Biochemist: The target is a HicB-like antitoxin domain-containing protein from Chloroflexota.

Target sequence: MKYTIIIEKGRESGYVAYAPALKGCVSQGKTKTEALKNIKEAMEAYIEALLEDGLPVPTDVGKDTVELEVAAK

Starting nanobody, numbered sequentially along the chain: EVQLLESGGGEVQPGGSLRLSCAASGFTFSDYSMSWYRQAPGKQREWVSTISSSGSTYYAESVKGRFTISRDNAKNTLYLQMSSLRAEDTAVYYCAKPRSPAFYFSPEPITYGYWGQGTLVTVKP

Structural biologist: All structures and effects on binding discussed here are inferred by computation, not measured.

Biochemist: What happens with A102R, F103V and S106D together in the binder's CDR3?

Structural biologist: They are predicted to impair binding greatly. Originally, A102 lies against target N38, E41 and A42 and hydrogen-bonds through its backbone to target S27. Binder F103 nestles among target C25, A42, A45 and Y46, while S106 hydrogen-bonds to the backbone of target G24. The mutant cannot be placed reliably, so its contacts are unknown, and the starting design stays.

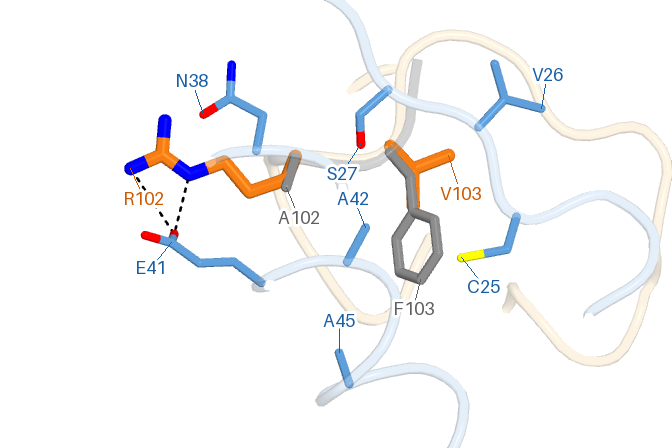
Binder edits A102R and F103V near target C25, S27, A42 and A45, with old side chains gray, new ones orange and target residues blue. Only one of the repeated predictions is pictured each time, with dashes for its possible hydrogen bonds; only those that persist from model to model count as bonds in the text.

Biochemist: What about S54D in CDR2 with F105W in CDR3?

Structural biologist: This pair is predicted to improve binding greatly, and both edits carry forward. Binder F105 only grazes target G24 and V26, whereas W105 rests against V26. Binder position 54 loses its faint contact with target E12; elsewhere, A102 loses its packing against target N38, and E108 against target G24. The larger indole may bury more nonpolar surface, though neither edit is tested alone.

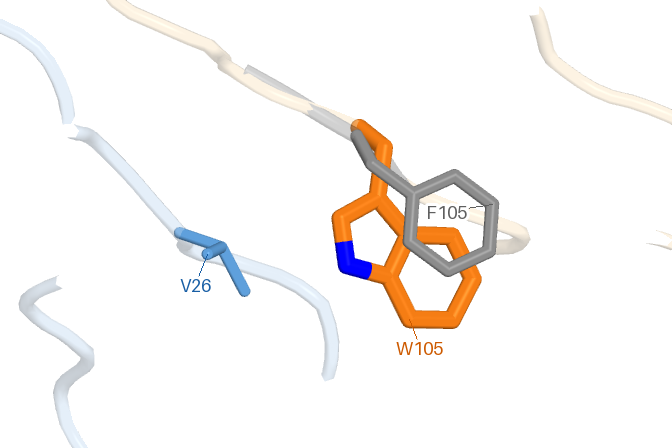
Binder edit F105W beside target V26.

Biochemist: Building on that, how do Y58Q and A102K fare?

Structural biologist: They are predicted to impair binding severely, so neither is kept. Binder K102 retains alanine's contacts and adds packing and a hydrogen bond with target N38. However, Q58 gives up the tyrosine's contact with target R11, and binder W105 no longer packs against target V26. An added hydrogen bond may not repay packing lost elsewhere.

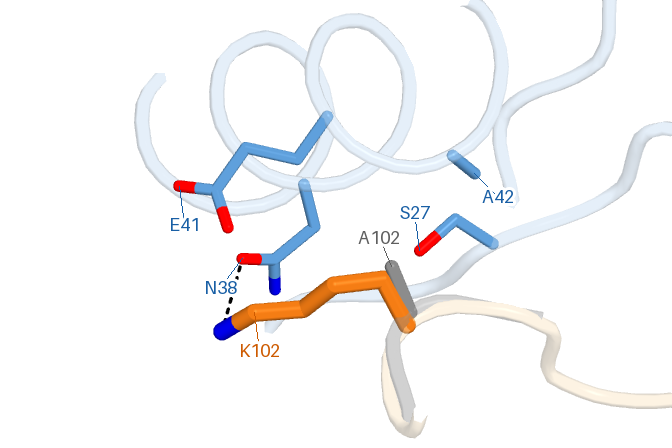
Binder edit A102K with target S27, N38, E41 and A42.

Biochemist: And I110V alone, in CDR3?

Structural biologist: That is predicted to impair binding, and isoleucine stays. Both side chains meet the same hydrophobic patch on a target helix, formed by Y46, A49 and L50. Valine is one carbon smaller, so it probably fills the patch less completely.

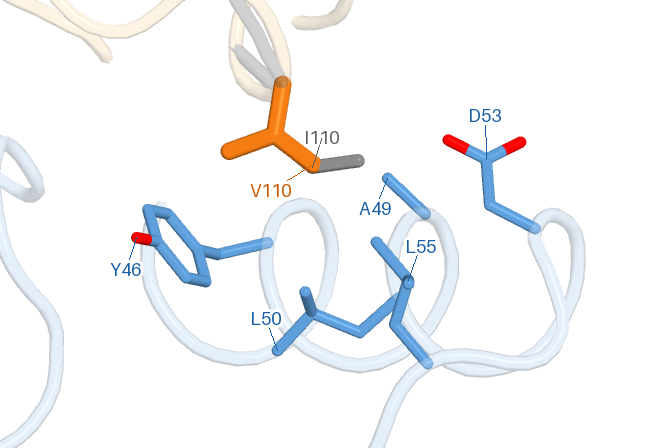
Binder edit I110V facing target Y46, A49 and L50.

Biochemist: How does the mutant with A102V, F103Y and S106H compare?

Structural biologist: Binding is predicted to be greatly impaired, and the mutant is set aside with no dependable bound structure. Valine adds branching where alanine adjoins target E41 and A42, tyrosine adds a hydroxyl to the ring facing target A42, A45 and Y46, and histidine replaces the serine bonded to target G24. Any of these could crowd a close fit.

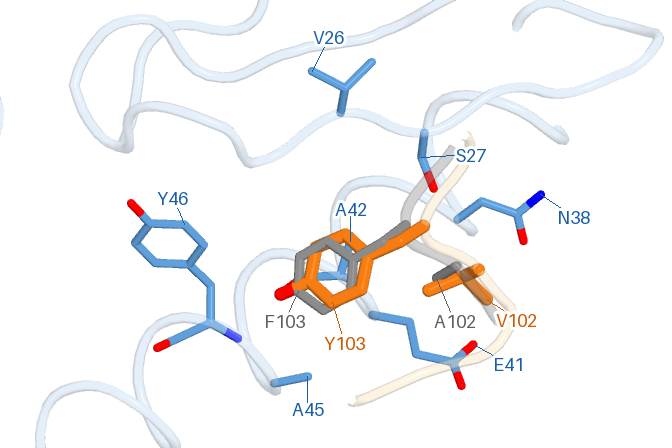
Binder edits F103Y and A102V near target E41, A42, A45 and Y46.

Biochemist: What do T57E, Y104L and S106Q do?

Structural biologist: Together they are predicted to impair binding sharply, and they are dropped. In the best design so far, T57 only brushes target R11, but Y104 spreads over target V16, V26, S27 and Q28 and makes a backbone-to-backbone hydrogen bond with V26. Leucine may cover these strands poorly, and glutamine may be too long to copy serine's bond to target G24. The mutant's position is too uncertain to check either idea.

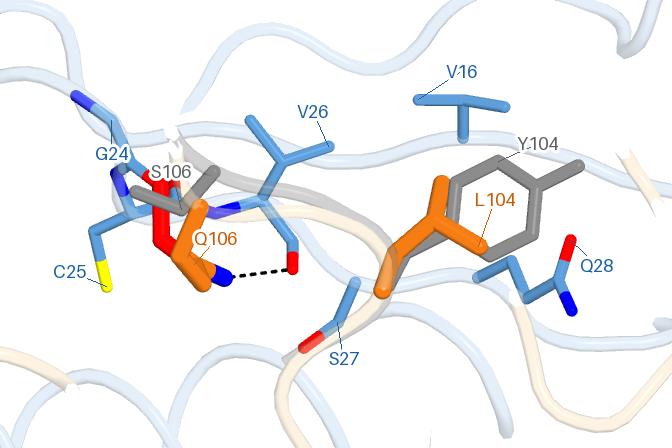
Binder edits Y104L and S106Q with target V16 and G24 through Q28.

Biochemist: Suppose S56D and Y58D in CDR2 are combined with I110L?

Structural biologist: The combination is predicted to impair binding greatly and is not retained. Beforehand, binder S56 skims target R11, Y58 leans on it, and I110 covers target Y46, A49 and L50. Aspartates might seem suited to an arginine, but no credible complex emerges. Losing the aromatic ring or shifting the branch at binder position 110 could be responsible.

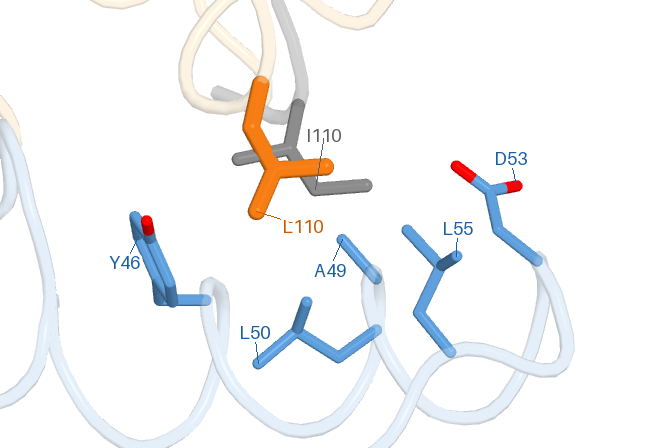
Binder edit I110L beside target Y46, A49 and L50.

Biochemist: How about D31S in CDR1, with D54N and Y58W?

Structural biologist: These are predicted to improve binding, and the mutant becomes the best design so far. Binder positions 31 and 54 make no lasting target contact before or after. W58 lies against target R11 as tyrosine does, perhaps offering the arginine a broader aromatic face, but this mutant alone cannot assign the credit.

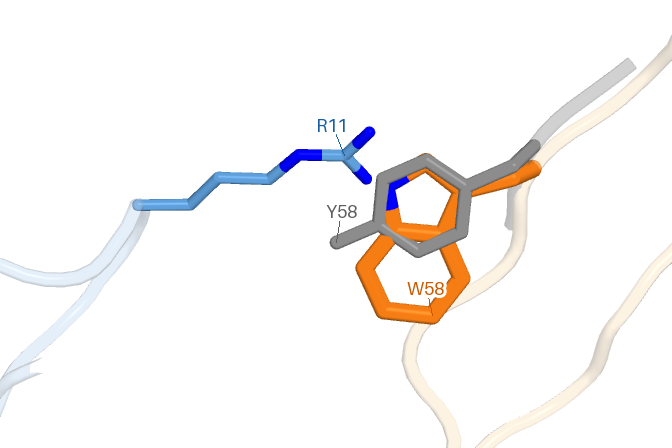
Binder edit Y58W next to target R11.

Biochemist: From there, what is the effect of Y104W with T111Q?

Structural biologist: Predicted binding is severely impaired, so both are discarded. Binder Y104 covers the target strands around V26, and T111 sits against target Y46. Both replacements are larger and might fit badly, but without a trustworthy placement their effects remain unclear.

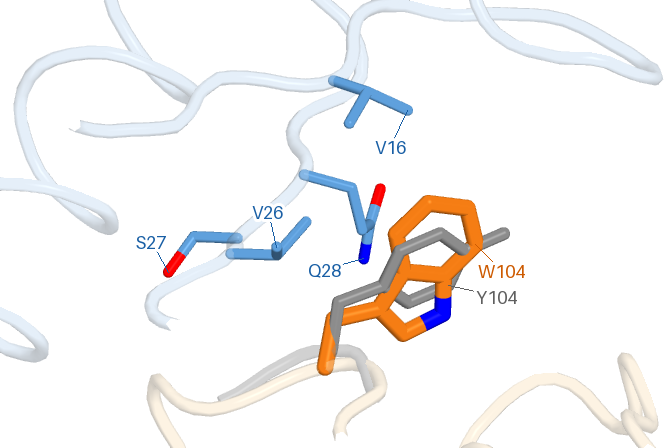
Binder edit Y104W with target V16, V26, S27 and Q28.

Biochemist: What if W58Y alone restores the tyrosine?

Structural biologist: The reversal is predicted to impair binding, so tryptophan stays. Either ring contacts target R11, but this comparison isolates a preference for the larger one. More extensive stacking against the arginine's flat, charged group is a plausible reason.

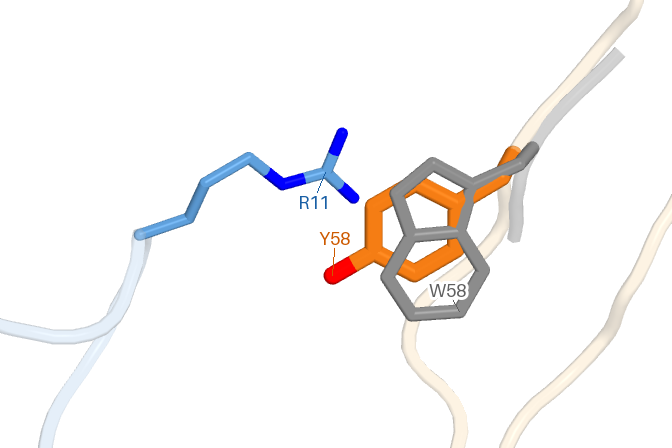
Binder edit W58Y next to target R11.

Biochemist: And A102N together with Y104E?

Structural biologist: They are predicted to impair binding greatly, leaving the best design so far unchanged. Asparagine puts a larger, polar group where alanine meets target E41 and A42. Glutamate puts a charge where the ring covers target V16 and V26, which could be costly to bury. These are inferences from the old contacts, since the new arrangement is unresolved.

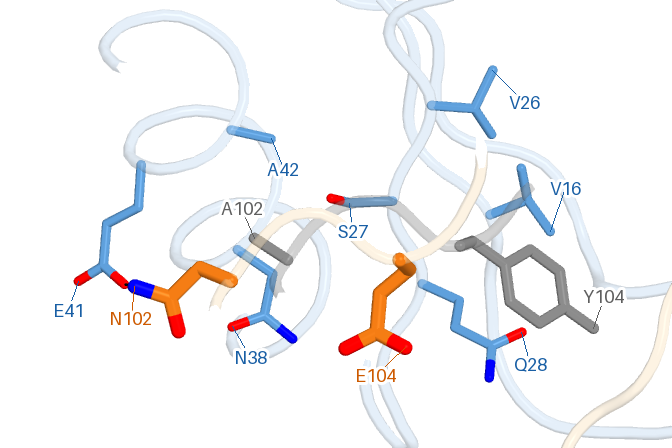
Binder edits A102N and Y104E near target V16, V26, E41 and A42.

Biochemist: What comes of exchanging the aromatics, with Y104W and W105Y?

Structural biologist: The exchange is predicted to impair binding heavily and is not adopted. Binder W104 keeps the strand contacts and the backbone bond to target V26. In this background, binder position 105 only grazes target G24 and V26 with either ring. Farther away, binder W58 loses its packing against target R11, which may contribute; the local contacts do not explain the result.

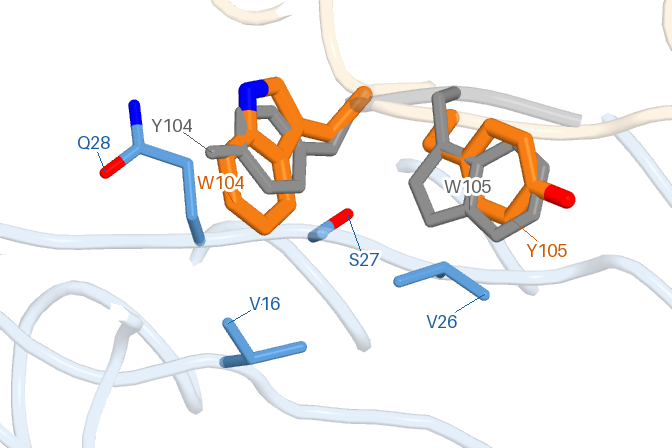
Binder edits Y104W and W105Y with target V16, V26, S27 and Q28.

Biochemist: What does R99T in CDR3 do on its own?

Structural biologist: It is predicted to impair binding greatly, so arginine remains. Binder R99 lies along target A49 and forms a salt bridge with target E52. Threonine loses both interactions and just brushes target A45. This site appears to need arginine's reach, its positive charge, or both.

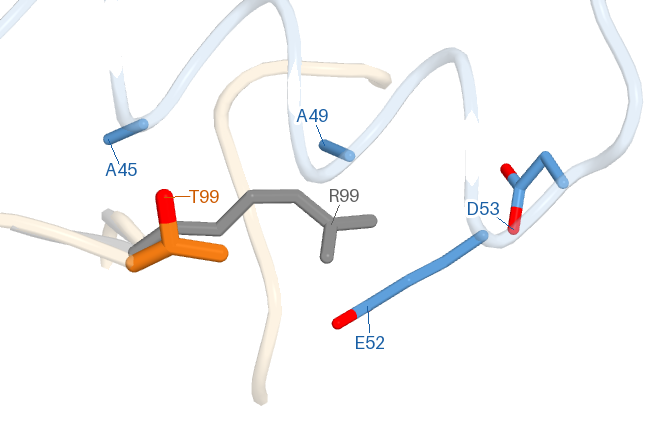
Binder edit R99T near target A45, A49, E52 and D53.

Biochemist: And T111V, also in CDR3?

Structural biologist: This edit is predicted to improve binding and joins the best design so far. Both residues rest against target Y46. Valine has nearly the same shape as threonine, with a methyl replacing the hydroxyl, so it probably suits the aromatic ring better and costs less to remove from water.

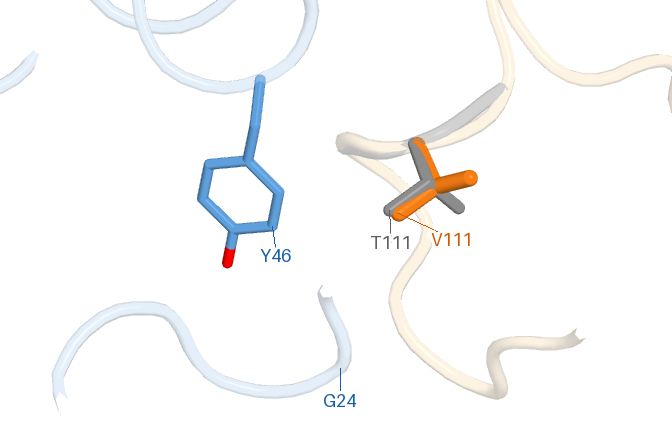
Binder edit T111V with target G24 and Y46.

Biochemist: With that valine in place, how does N54D fare?

Structural biologist: It is predicted to leave binding about the same, and asparagine is kept. Binder N54 has no persistent target contact, and D54 only skims target Q28. The position seems too peripheral for this change in charge to matter.

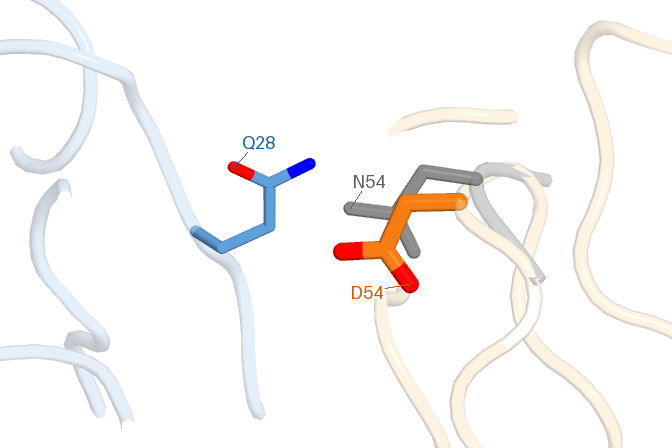
Binder edit N54D near target Q28.

Biochemist: What about A102R, Y104I and E108S?

Structural biologist: These are predicted to impair binding severely, and none is kept. Binder E108 normally lies against target K23 and G24, forming a salt bridge with K23 that serine cannot make. The mutant also adds bulk beside target E41 and A42 and removes the ring over target V26. It has no reliable binding geometry, and the causes cannot be separated.

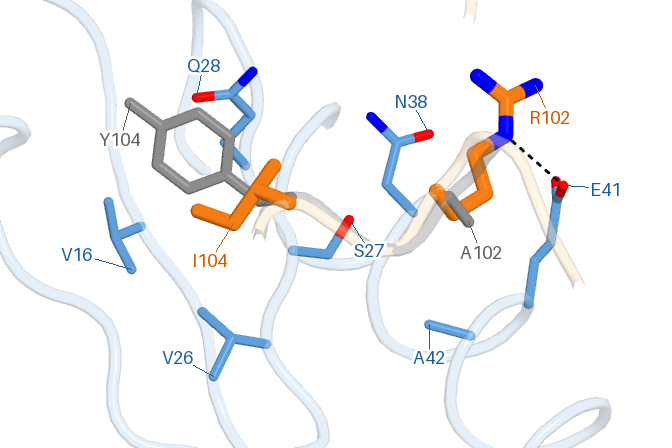
Binder edits A102R and Y104I near target V16, V26, E41 and A42.

Biochemist: And the combination of A102N, Y104I and W105Y?

Structural biologist: It is predicted to impair binding greatly and is set aside, with no convincing placement on the target. Binder W105 has only glancing contact with target G24 and V26, whereas A102 fits against the target helix and Y104 covers the strands. That makes the edits at 102 and 104 the likelier causes, though none is isolated.

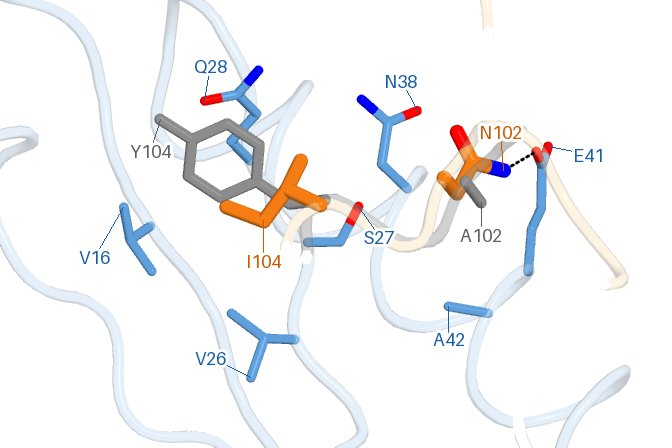
Binder edits A102N and Y104I with target V26, S27, E41 and A42.

Biochemist: Which design is best overall?

Structural biologist: The one carrying D31S, S54N, Y58W, F105W and T111V relative to the start. Together these are predicted to improve binding greatly, and the interface is modelled with confidence.

Final sequence: EVQLLESGGGEVQPGGSLRLSCAASGFTFSSYSMSWYRQAPGKQREWVSTISSNGSTWYAESVKGRFTISRDNAKNTLYLQMSSLRAEDTAVYYCAKPRSPAFYWSPEPIVYGYWGQGTLVTVKP

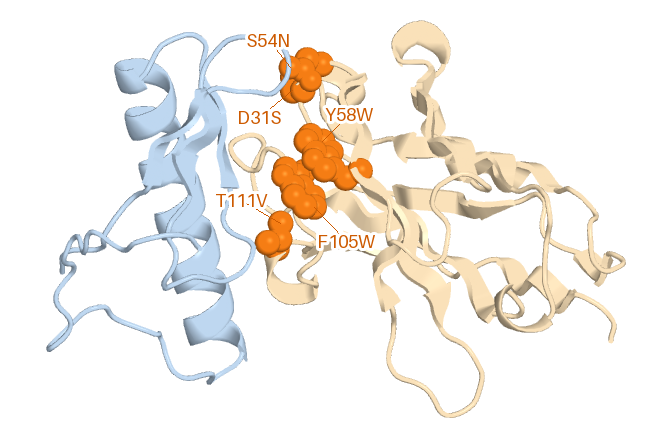
The whole final complex, with the target pale blue, the binder pale orange and side chains that differ from the start as orange spheres.

Biochemist: So what does this target want from a binder?

Structural biologist: The predictions favor a CDR3 that covers both helix and strands. Binder F103, I110 and V111 supply hydrophobic surface around target Y46, with isoleucine preferred to valine at 110 and valine to threonine at 111. Binder A102 and Y104 make backbone hydrogen bonds to target S27 and V26, and S106 bonds to target G24. Salt bridges join binder R99 to target E52 and binder E108 to target K23, though only R99 is tested alone.

In CDR2, the backbone of T57 hydrogen-bonds to target R11, and tryptophan is favored over tyrosine at 58 against that same arginine. Tryptophan at binder position 105 belongs to a favorable pair of edits, but its own share is uncertain, while 54 accepts asparagine or aspartate.

The predictions argue against trading away the long, positive side chain at binder position 99. They also disfavor every mutant that enlarges A102 or S106 or replaces F103 or Y104. Those edits always come with others, so the cautious choice is to preserve that pattern of small and aromatic residues and refine the packing around it.